Client: The target is a histidine kinase from Spirochaetota, possibly just one domain of it.

Its sequence is: MNSSAQSCVLIVEDEDSIRLTLRDYLKNKGYNVIVASDGVGAIKQLLDNDVALIVSDYRMDTLGGDYWIRFLKEYCRDKRVIITSGFLKPEFPIPFPVLYKPFDYSELERMIAEALRGNGVGQ

My starting design, a 94-residue minibinder, is: SEEELEKEIKKLMEELGELREEIKKGRGGEDLEKVYNVYLFAYDILQEVIEGEPESSPEEILEYIEKLIKLARAKLRKIKREREEEEEEEEEEQ

Backbone model:
């Protein structure tokens, strides 16, 4: 972990226990982690913070869930995005790397580390 | 109503125009561009309601838009206050 204090990771997940467990796991690995439970909260975090990487559940049962994926696609091109999904064939094309559930938290952490290294090299 | 939606779109267009001018001046940086993008997103969604292509019920869409605009306006006020403070400090040092 070379730059954990500098690269902010935003976790967007509407299930409280999953969201907090992921946050704690990644913080214990040395990542700078912030969280949101819906798309509006995610946008607030993006407005208030310099976010390098977004990890977001694909399907959220909150107001504007579908709009959140659209926002990522259209306005977050300068950020890395990882989508987590329980569906092998999502209803809409997903223009981001996808990690399918069930997954080990270590598998997610490896994807995060690779994404953050890519942001720091040859950009 | 359609009349209320049209008034809101006009207000968003005016705010977008003001933000674009500030960005052209090189003021506000990345934070101002984030605010602009949230405004533009809200505008695009509202246009879909007017054009009759909503993805959700009109009431839910308007609630979502109101929440986004409230966040963006709050951030914009903070950016403007910080810029004014920086300008005052520079004048005092000159």
């Amino acid at each position: 972990m070379n730059s954990s204090a500098q690269s902010c990771v935003l976790i967007v997940e509407d299930e409280d226990s999953i969201r907090l467990t992921l946050r704690d796991y990644l913080k214990n690995k040395g990542y700078n982690v912030i969280v949101a439970s819906d798309g509006v909260g995610a946008i607030k975090q993006l407005l208030d913070n310099d976010v390098a990487l977004i990890v977001s559940d694909y399907r959220m049962d909150t107001l504007g869930g579908d709009y959140w994926i659209r926002f990522l696609k259209e306005y977050c091109r300068d950020k890395r995005v990882i989508i987590t999904s329980g569906f092998l064939k999502p209803e809409f094309p997903i223009p981001f790397p996808v990690l399918y559930k069930p997954f080990d938290y270590s598998e997610l952490e490896r994807m995060i580390a690779e994404a953050l290294r890519g942001n720091g090299v040859g950009q | 109503s359609e009349e209320e939606l049209e008034k809101e779109i006009k207000k968003l267009m005016e705010e977008l125009g003001e933000l674009r001018e500030e960005i052209k001046k090189g003021r506000g940086g990345e934070d101002l561009e984030k605010v602009y993008n949230v405004y533009l997103f809200a505008y695009d969604i509202l246009q879909e309601v007017i054009e009759g292509e909503p993805e959700s019920s009109p009431e839910e869409i308007l609630e979502y838009i109101e929440k986004l605009i409230k966040l963006a306006r709050a951030k914009l006020r903070k950016i403007k206050r910080e810029r004014e403070e920086e300008e005052e400090e520079e004048e005092e040092e000159q």

What does the site look like?

Consultant: The target's helices present a hydrophobic surface of V40, I43, L46, L47, Y67, F71 and Y75, with L63 on a nearby loop and charged residues such as K44, D66 and R70 around it. The binder faces it with its second and third helices. Every structure and outcome here is computed, so even a plausible effect on binding is unmeasured.

Client: Taking the start as the working design, give me a call on L71K: keep, cut, or indifferent?

Consultant: Indifferent; predicted binding is flat. Binder L71, on the third helix, rests against target V40 and K44, and lysine reaches both too. Its long carbon chain can presumably stand in for leucine. The working design stays as it is.

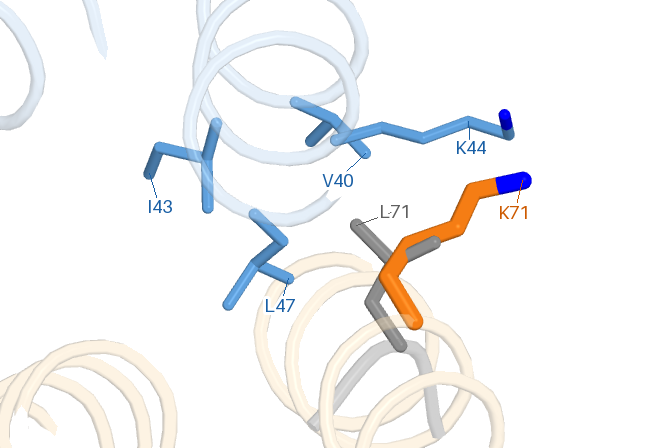
L71K near target V40, I43, K44 and L47, with the old side chain gray, the new one orange and target residues blue. The close-ups each come from a single predicted structure, whose polar contacts are dashed; the text goes by what most predictions agree on, which may be fewer bonds.

Client: Is I45M/E48D likely to harm binding?

Consultant: No, it is likely neutral, and is not adopted. Both positions are on the binder's second helix. Methionine meets target Y67 as isoleucine does. Aspartate keeps the salt bridge to target R70 and adds a hydrogen bond to Y67. Elsewhere, binder F41 trades target R70 for I43, and binder V38 loses target F71, so gains and losses may cancel.

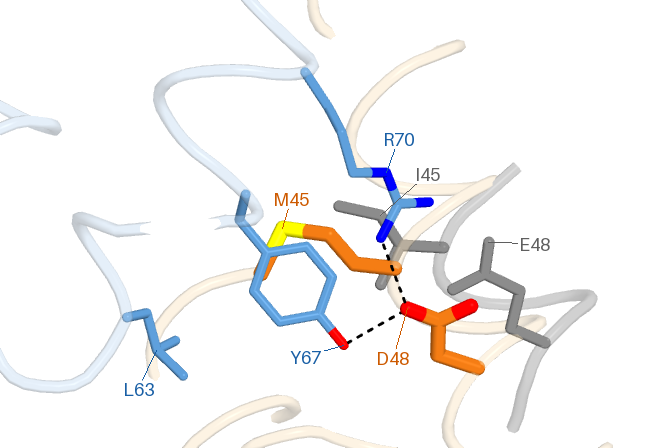
I45M/E48D beside target L63, Y67 and R70.

Client: What would you expect K34W/N37W to do to binding strength, if anything?

Consultant: Probably weaken it, so it is dropped. Binder K34, on the second helix, hydrogen bonds to the target backbone at L46 and N49 and lies against L47. Tryptophan gives that up for contact with target L46, F71, C76 and K79. Binder position 37 touches target Y75 either way. The lost hydrogen bonds are a plausible cause, though bulk at either position could contribute.

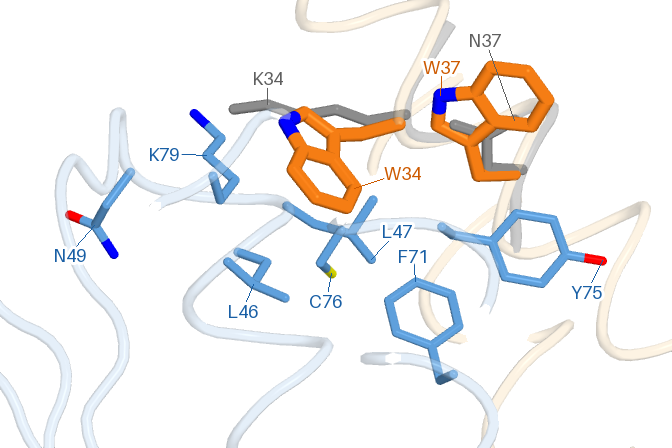
K34W/N37W with target L46, L47, N49, F71 and Y75.

Client: Does the Y64F mutant gain or lose affinity?

Consultant: Neither; predicted affinity is about the same. Binder Y64, on the third helix, touches target V40, L63, G64 and Y67. Phenylalanine retains only V40 and L63, which suggests the hydroxyl is dispensable. The working design keeps tyrosine.

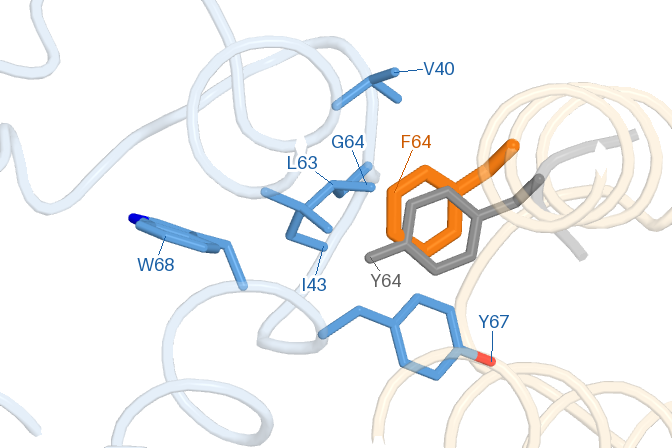
Y64F near target V40, L63, G64 and Y67.

Client: Keep, cut, or indifferent on N37L/Y64N?

Consultant: Cut; modelled binding worsens. Leucine at binder 37 still meets target Y75. Asparagine at binder 64 exchanges the ring's packing for a hydrogen bond to the backbone of target T62. A small polar group probably covers this hydrophobic patch poorly, but N37L may share the blame.

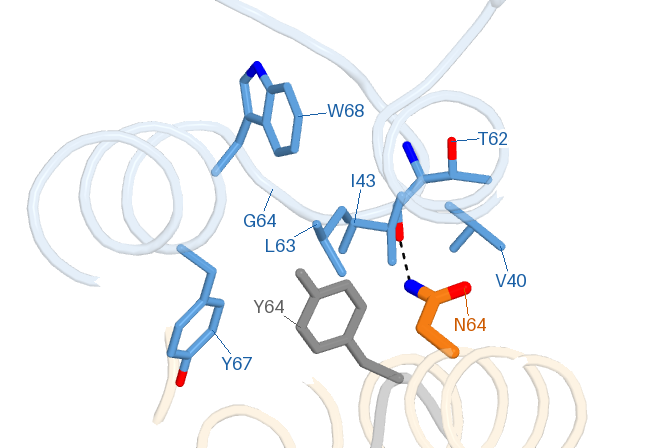
Y64N near target V40, T62, L63 and Y67.

Client: Is E48D/Y64I likely to be harmful?

Consultant: No, likely neutral, leaving the working design unchanged. Aspartate at binder 48 again pairs with target R70. Isoleucine at binder 64 touches only target L63, while binder F41 picks up target I43 and L63. In this pairing, a hydrophobic side chain without a ring seems enough at 64.

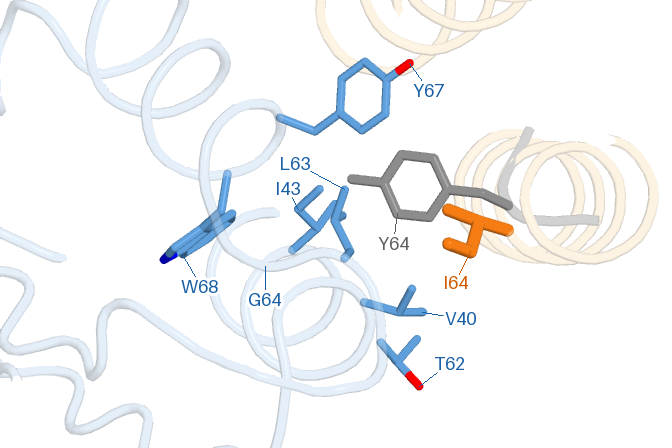
Y64I near target V40, I43, L63 and Y67.

Client: What do you expect from G26L/E55L?

Consultant: It probably strengthens binding, and becomes the working design. Neither binder loop residue has a lasting target contact beforehand, and L26 still has none. L55, however, settles against target D66 and Y67, and its backbone hydrogen bonds to Y67. Replacing an acid with leucine plausibly suits a spot beside an aspartate and an aromatic ring. That makes E55L the likelier contributor, although the two mutations arrive together.

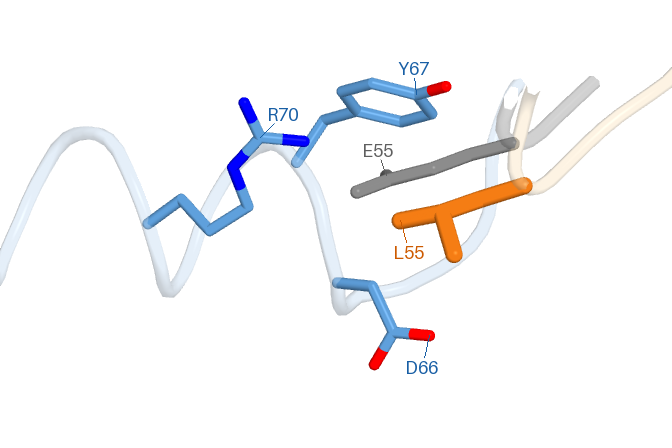
E55L beside target D66, Y67 and R70.

Client: Tell me whether Q94N gains or loses affinity.

Consultant: Neither, by prediction, so it is not carried forward. This is the binder's last residue, and neither amide engages the target. Binder L55 loses its contact with target D66 in this model, with no evident cost.

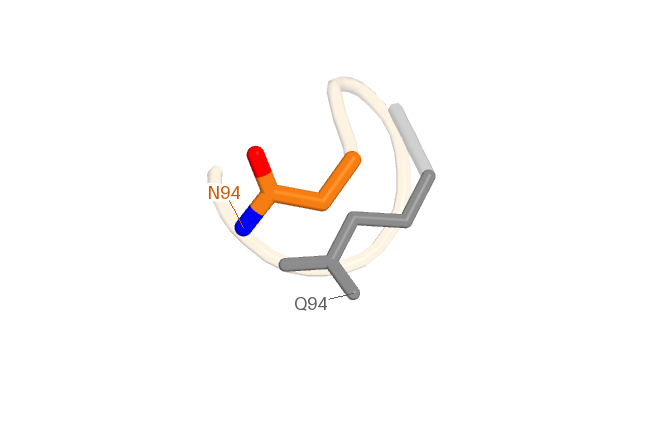
Q94N with the old binder laid onto the new pose and no target residue near enough to draw.

Client: What is your call on S56I/L71E?

Consultant: Indifferent; computed binding is flat, and neither mutation is kept. Binder S56, in the loop, hydrogen bonds to the backbone of target L63, whereas isoleucine only grazes target Y67. Glutamate at binder 71 stays against target K44 but loses V40 and I43. New hydrogen bonds from binder D44 to target Y75 and binder E48 to target Y67 may compensate.

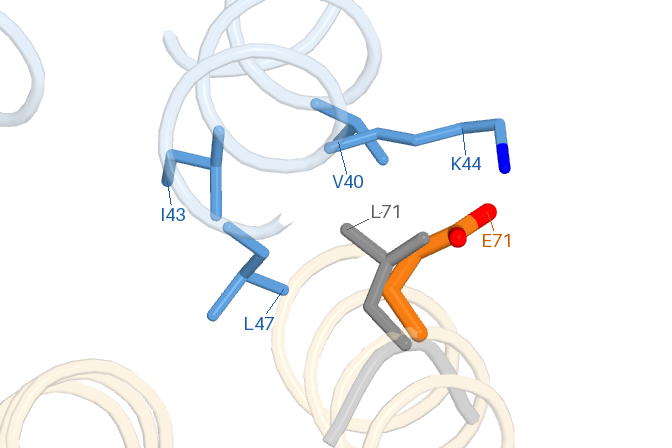
L71E near target V40, I43, K44 and L47.

Client: Would V35S/Y64Q harm binding?

Consultant: Yes, it is likely harmful, and is dropped. Binder 35, on the second helix, only brushes target L47 as either valine or serine. Glutamine at binder 64 keeps target L63 and swaps V40 for T62. As with asparagine, a polar amide here accompanies a predicted loss, which hints at a hydrophobic preference, though neither amide is tried alone.

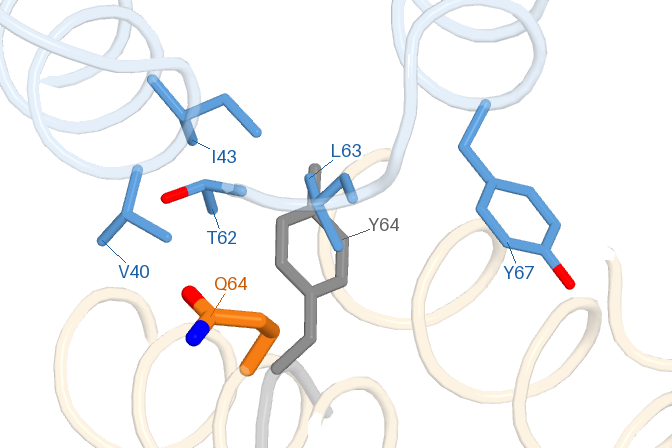
Y64Q near target V40, T62, L63 and Y67.

Client: What should I45M alone do to binding strength?

Consultant: Probably strengthen it, and it joins the working design. Isoleucine touches target Y67, while the longer, more flexible methionine reaches L63 too. Binder F41 also gains target L63, and binder E48 hydrogen bonds to Y67, so the cluster appears to fit more snugly. The earlier neutral mutant containing I45M also carries E48D and lacks G26L/E55L, and either difference could matter.

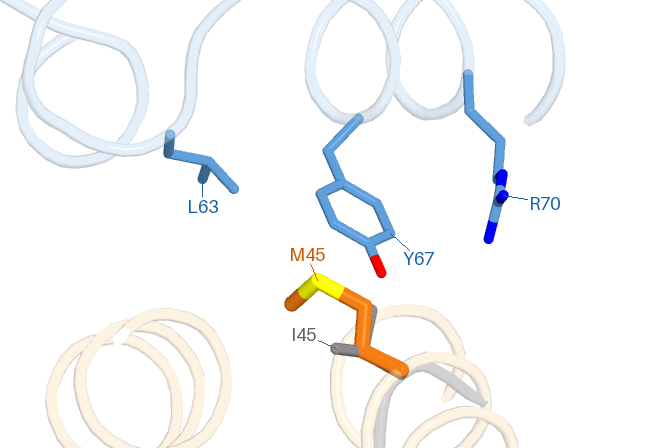
I45M beside target L63, Y67 and R70.

Client: Does N37D/Q94N gain or lose affinity?

Consultant: Neither; modelled affinity holds steady, and the working design stands. Aspartate at binder 37 is close in shape to asparagine and lies against target Y75 as before, apparently without penalty for its charge. Binder 94 remains out of contact.

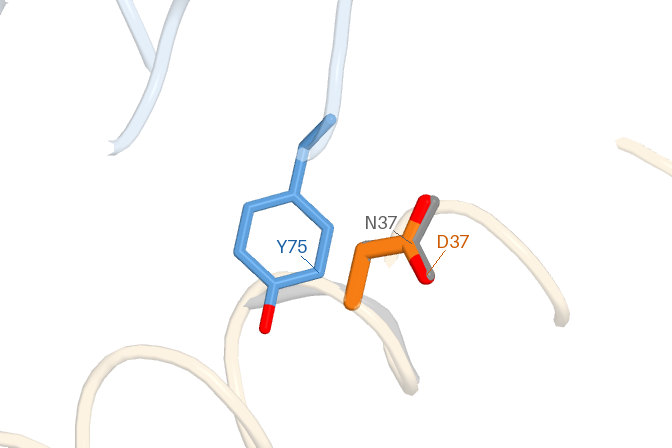
N37D beside target Y75.

Client: Give me a call on K67M.

Consultant: Indifferent; predicted binding is flat, so lysine stays. Binder 67, on the third helix, touches target V40 with either side chain. That contact probably needs only a stretch of carbon chain, which both supply.

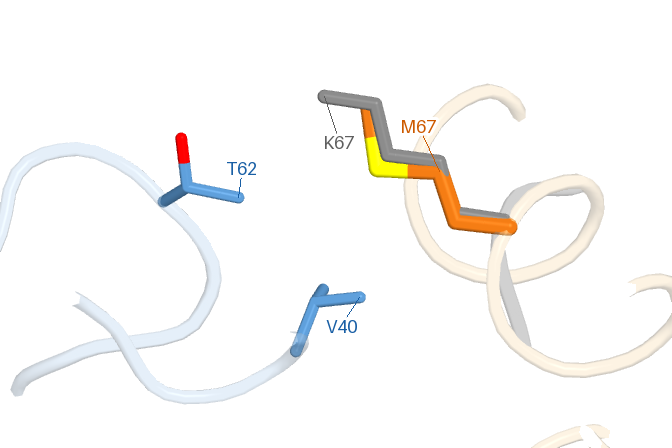
K67M near target V40 and T62.

Client: Is L55E/Y64F likely to hurt binding?

Consultant: Yes, likely harmful, so it is set aside. In the working design, binder L55 lies against target Y67 and F92. Glutamate keeps the Y67 contact and backbone hydrogen bond, but loses F92 and brings a negative charge close to target D66. Phenylalanine at binder 64 trades target T62 for V40, and binder F41, M45 and L68 all lose target L63. Since Y64F alone is predicted neutral in the starting design, L55E is the stronger suspect.

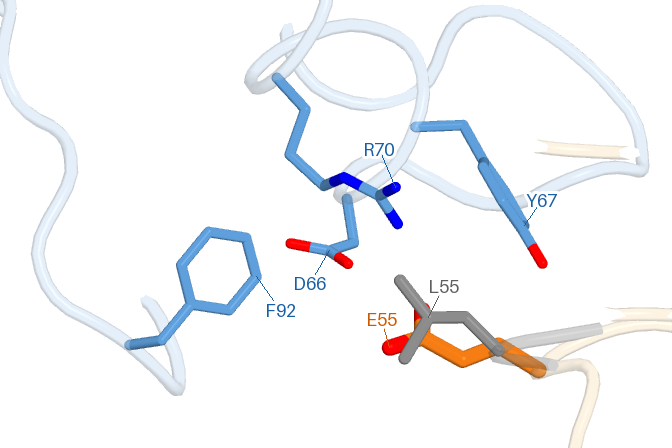
L55E beside target D66, Y67, R70 and F92.

Client: What would N37I/L68V do to binding, if anything?

Consultant: Probably weaken it, and it is not kept. Isoleucine at binder 37 still meets target Y75. Binder L68, on the third helix, reaches target I43 and L63, but the shorter valine only skims I43, and binder F41 and M45 also lose L63. Looser packing is a reasonable explanation. Still, every mutant with a hydrophobic residue at 37 fares worse, always alongside another mutation, so N37I cannot be cleared.

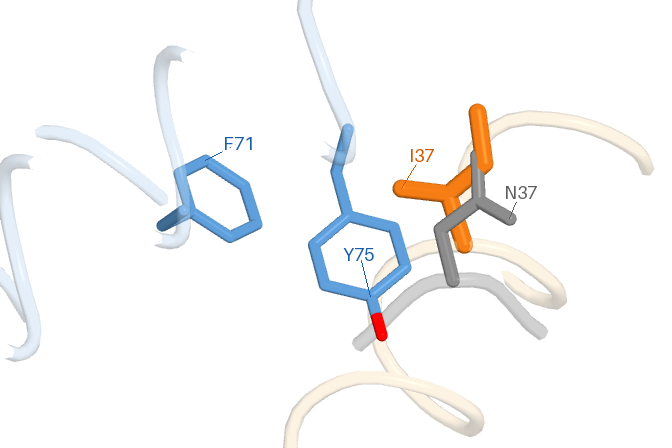
N37I near target F71 and Y75.

Client: Tell me whether F41L/L55V gains or loses affinity.

Consultant: It loses predicted affinity and is dropped. Binder F41, on the second helix, spans target I43, L63, Y67, F71 and Y75, while leucine retains only F71. Valine at binder 55 hardly reaches target Y67 and loses both F92 and the backbone hydrogen bond. Both smaller side chains seem to leave hydrophobic surface uncovered, and their shares cannot be separated.

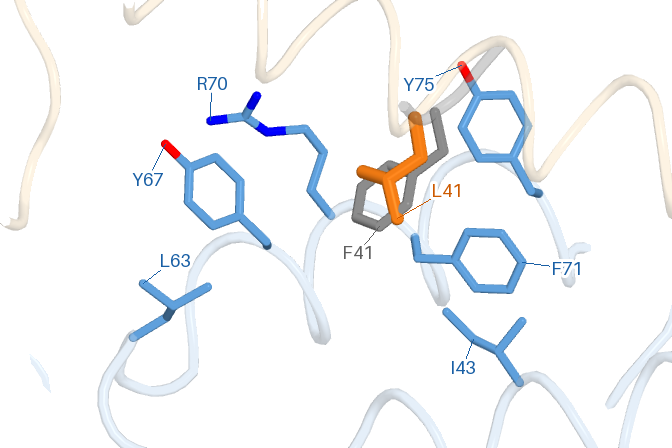
F41L among target I43, L63, Y67, F71 and Y75.

Client: Keep, cut, or indifferent on V38D/F41V?

Consultant: Cut; predicted binding is far worse. The mutant has no reliable modelled placement on the target, so its contacts are unknown. In the working design, binder V38 sits against target L47, a turn away from binder F41. Putting a charge on that hydrophobic face while removing the central ring could well undo the interface, though either mutation might dominate.

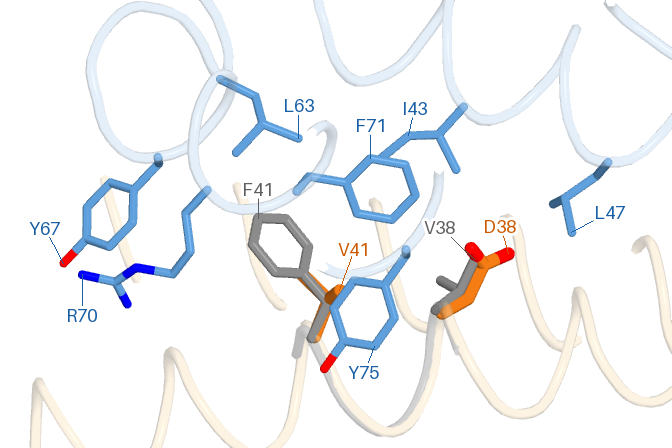
V38D/F41V laid onto the earlier design's pose, near target I43, L47, Y67, F71 and Y75.

Client: Is L40K likely to be harmful?

Consultant: No, likely neutral, so leucine stays. Binder 40, on the second helix, leans on target Y75 with either residue. Lysine's carbon chain presumably supplies the contact while its charge stays in solvent.

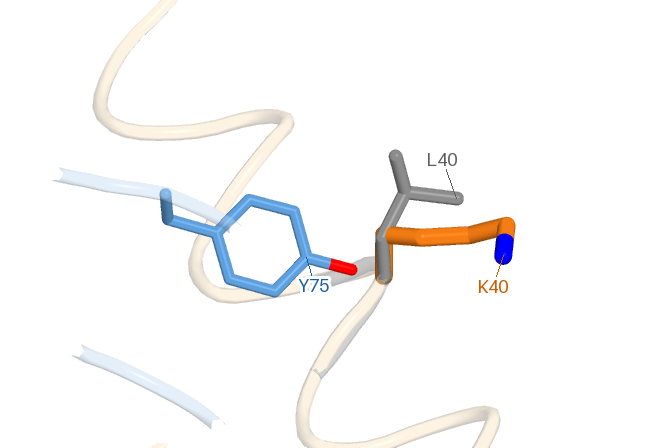
L40K beside target Y75.

Client: Which design comes out best overall?

Consultant: The one carrying G26L/I45M/E55L. It is predicted to bind better than the start, and its interface is modelled with confidence.

Its sequence is: SEEELEKEIKKLMEELGELREEIKKLRGGEDLEKVYNVYLFAYDMLQEVIEGEPLSSPEEILEYIEKLIKLARAKLRKIKREREEEEEEEEEEQ

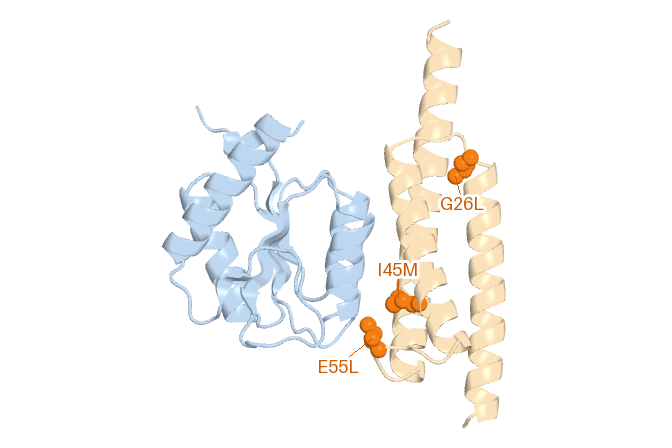
The whole final complex, with the target pale blue, the binder pale orange and the side chains that differ from the start as orange spheres.

Client: So what does this target want from a binder?

Consultant: The predictions favor hydrophobic coverage of the target's I43, L63, Y67 and F71. On the binder, that means a large aromatic at 41, methionine at 45 and leucine at loop position 55, supported by valine at 38, leucine at 68 and a hydrophobic residue at 64. Only the methionine's benefit is isolated; the rest is inferred mostly from paired mutations.

Around that core, the favored design has binder K34 hydrogen bonding to the target backbone and an acid at binder 48 pairing with target R70. Binder positions 40, 67, 71 and 94 tolerate the substitutions tried, with no predicted gain.

The predictions argue against shrinking binder 41, 55 or 68, placing an acid at 38 or at 55 beside target D66, putting a polar amide at 64, and loading 34 and 37 with tryptophans.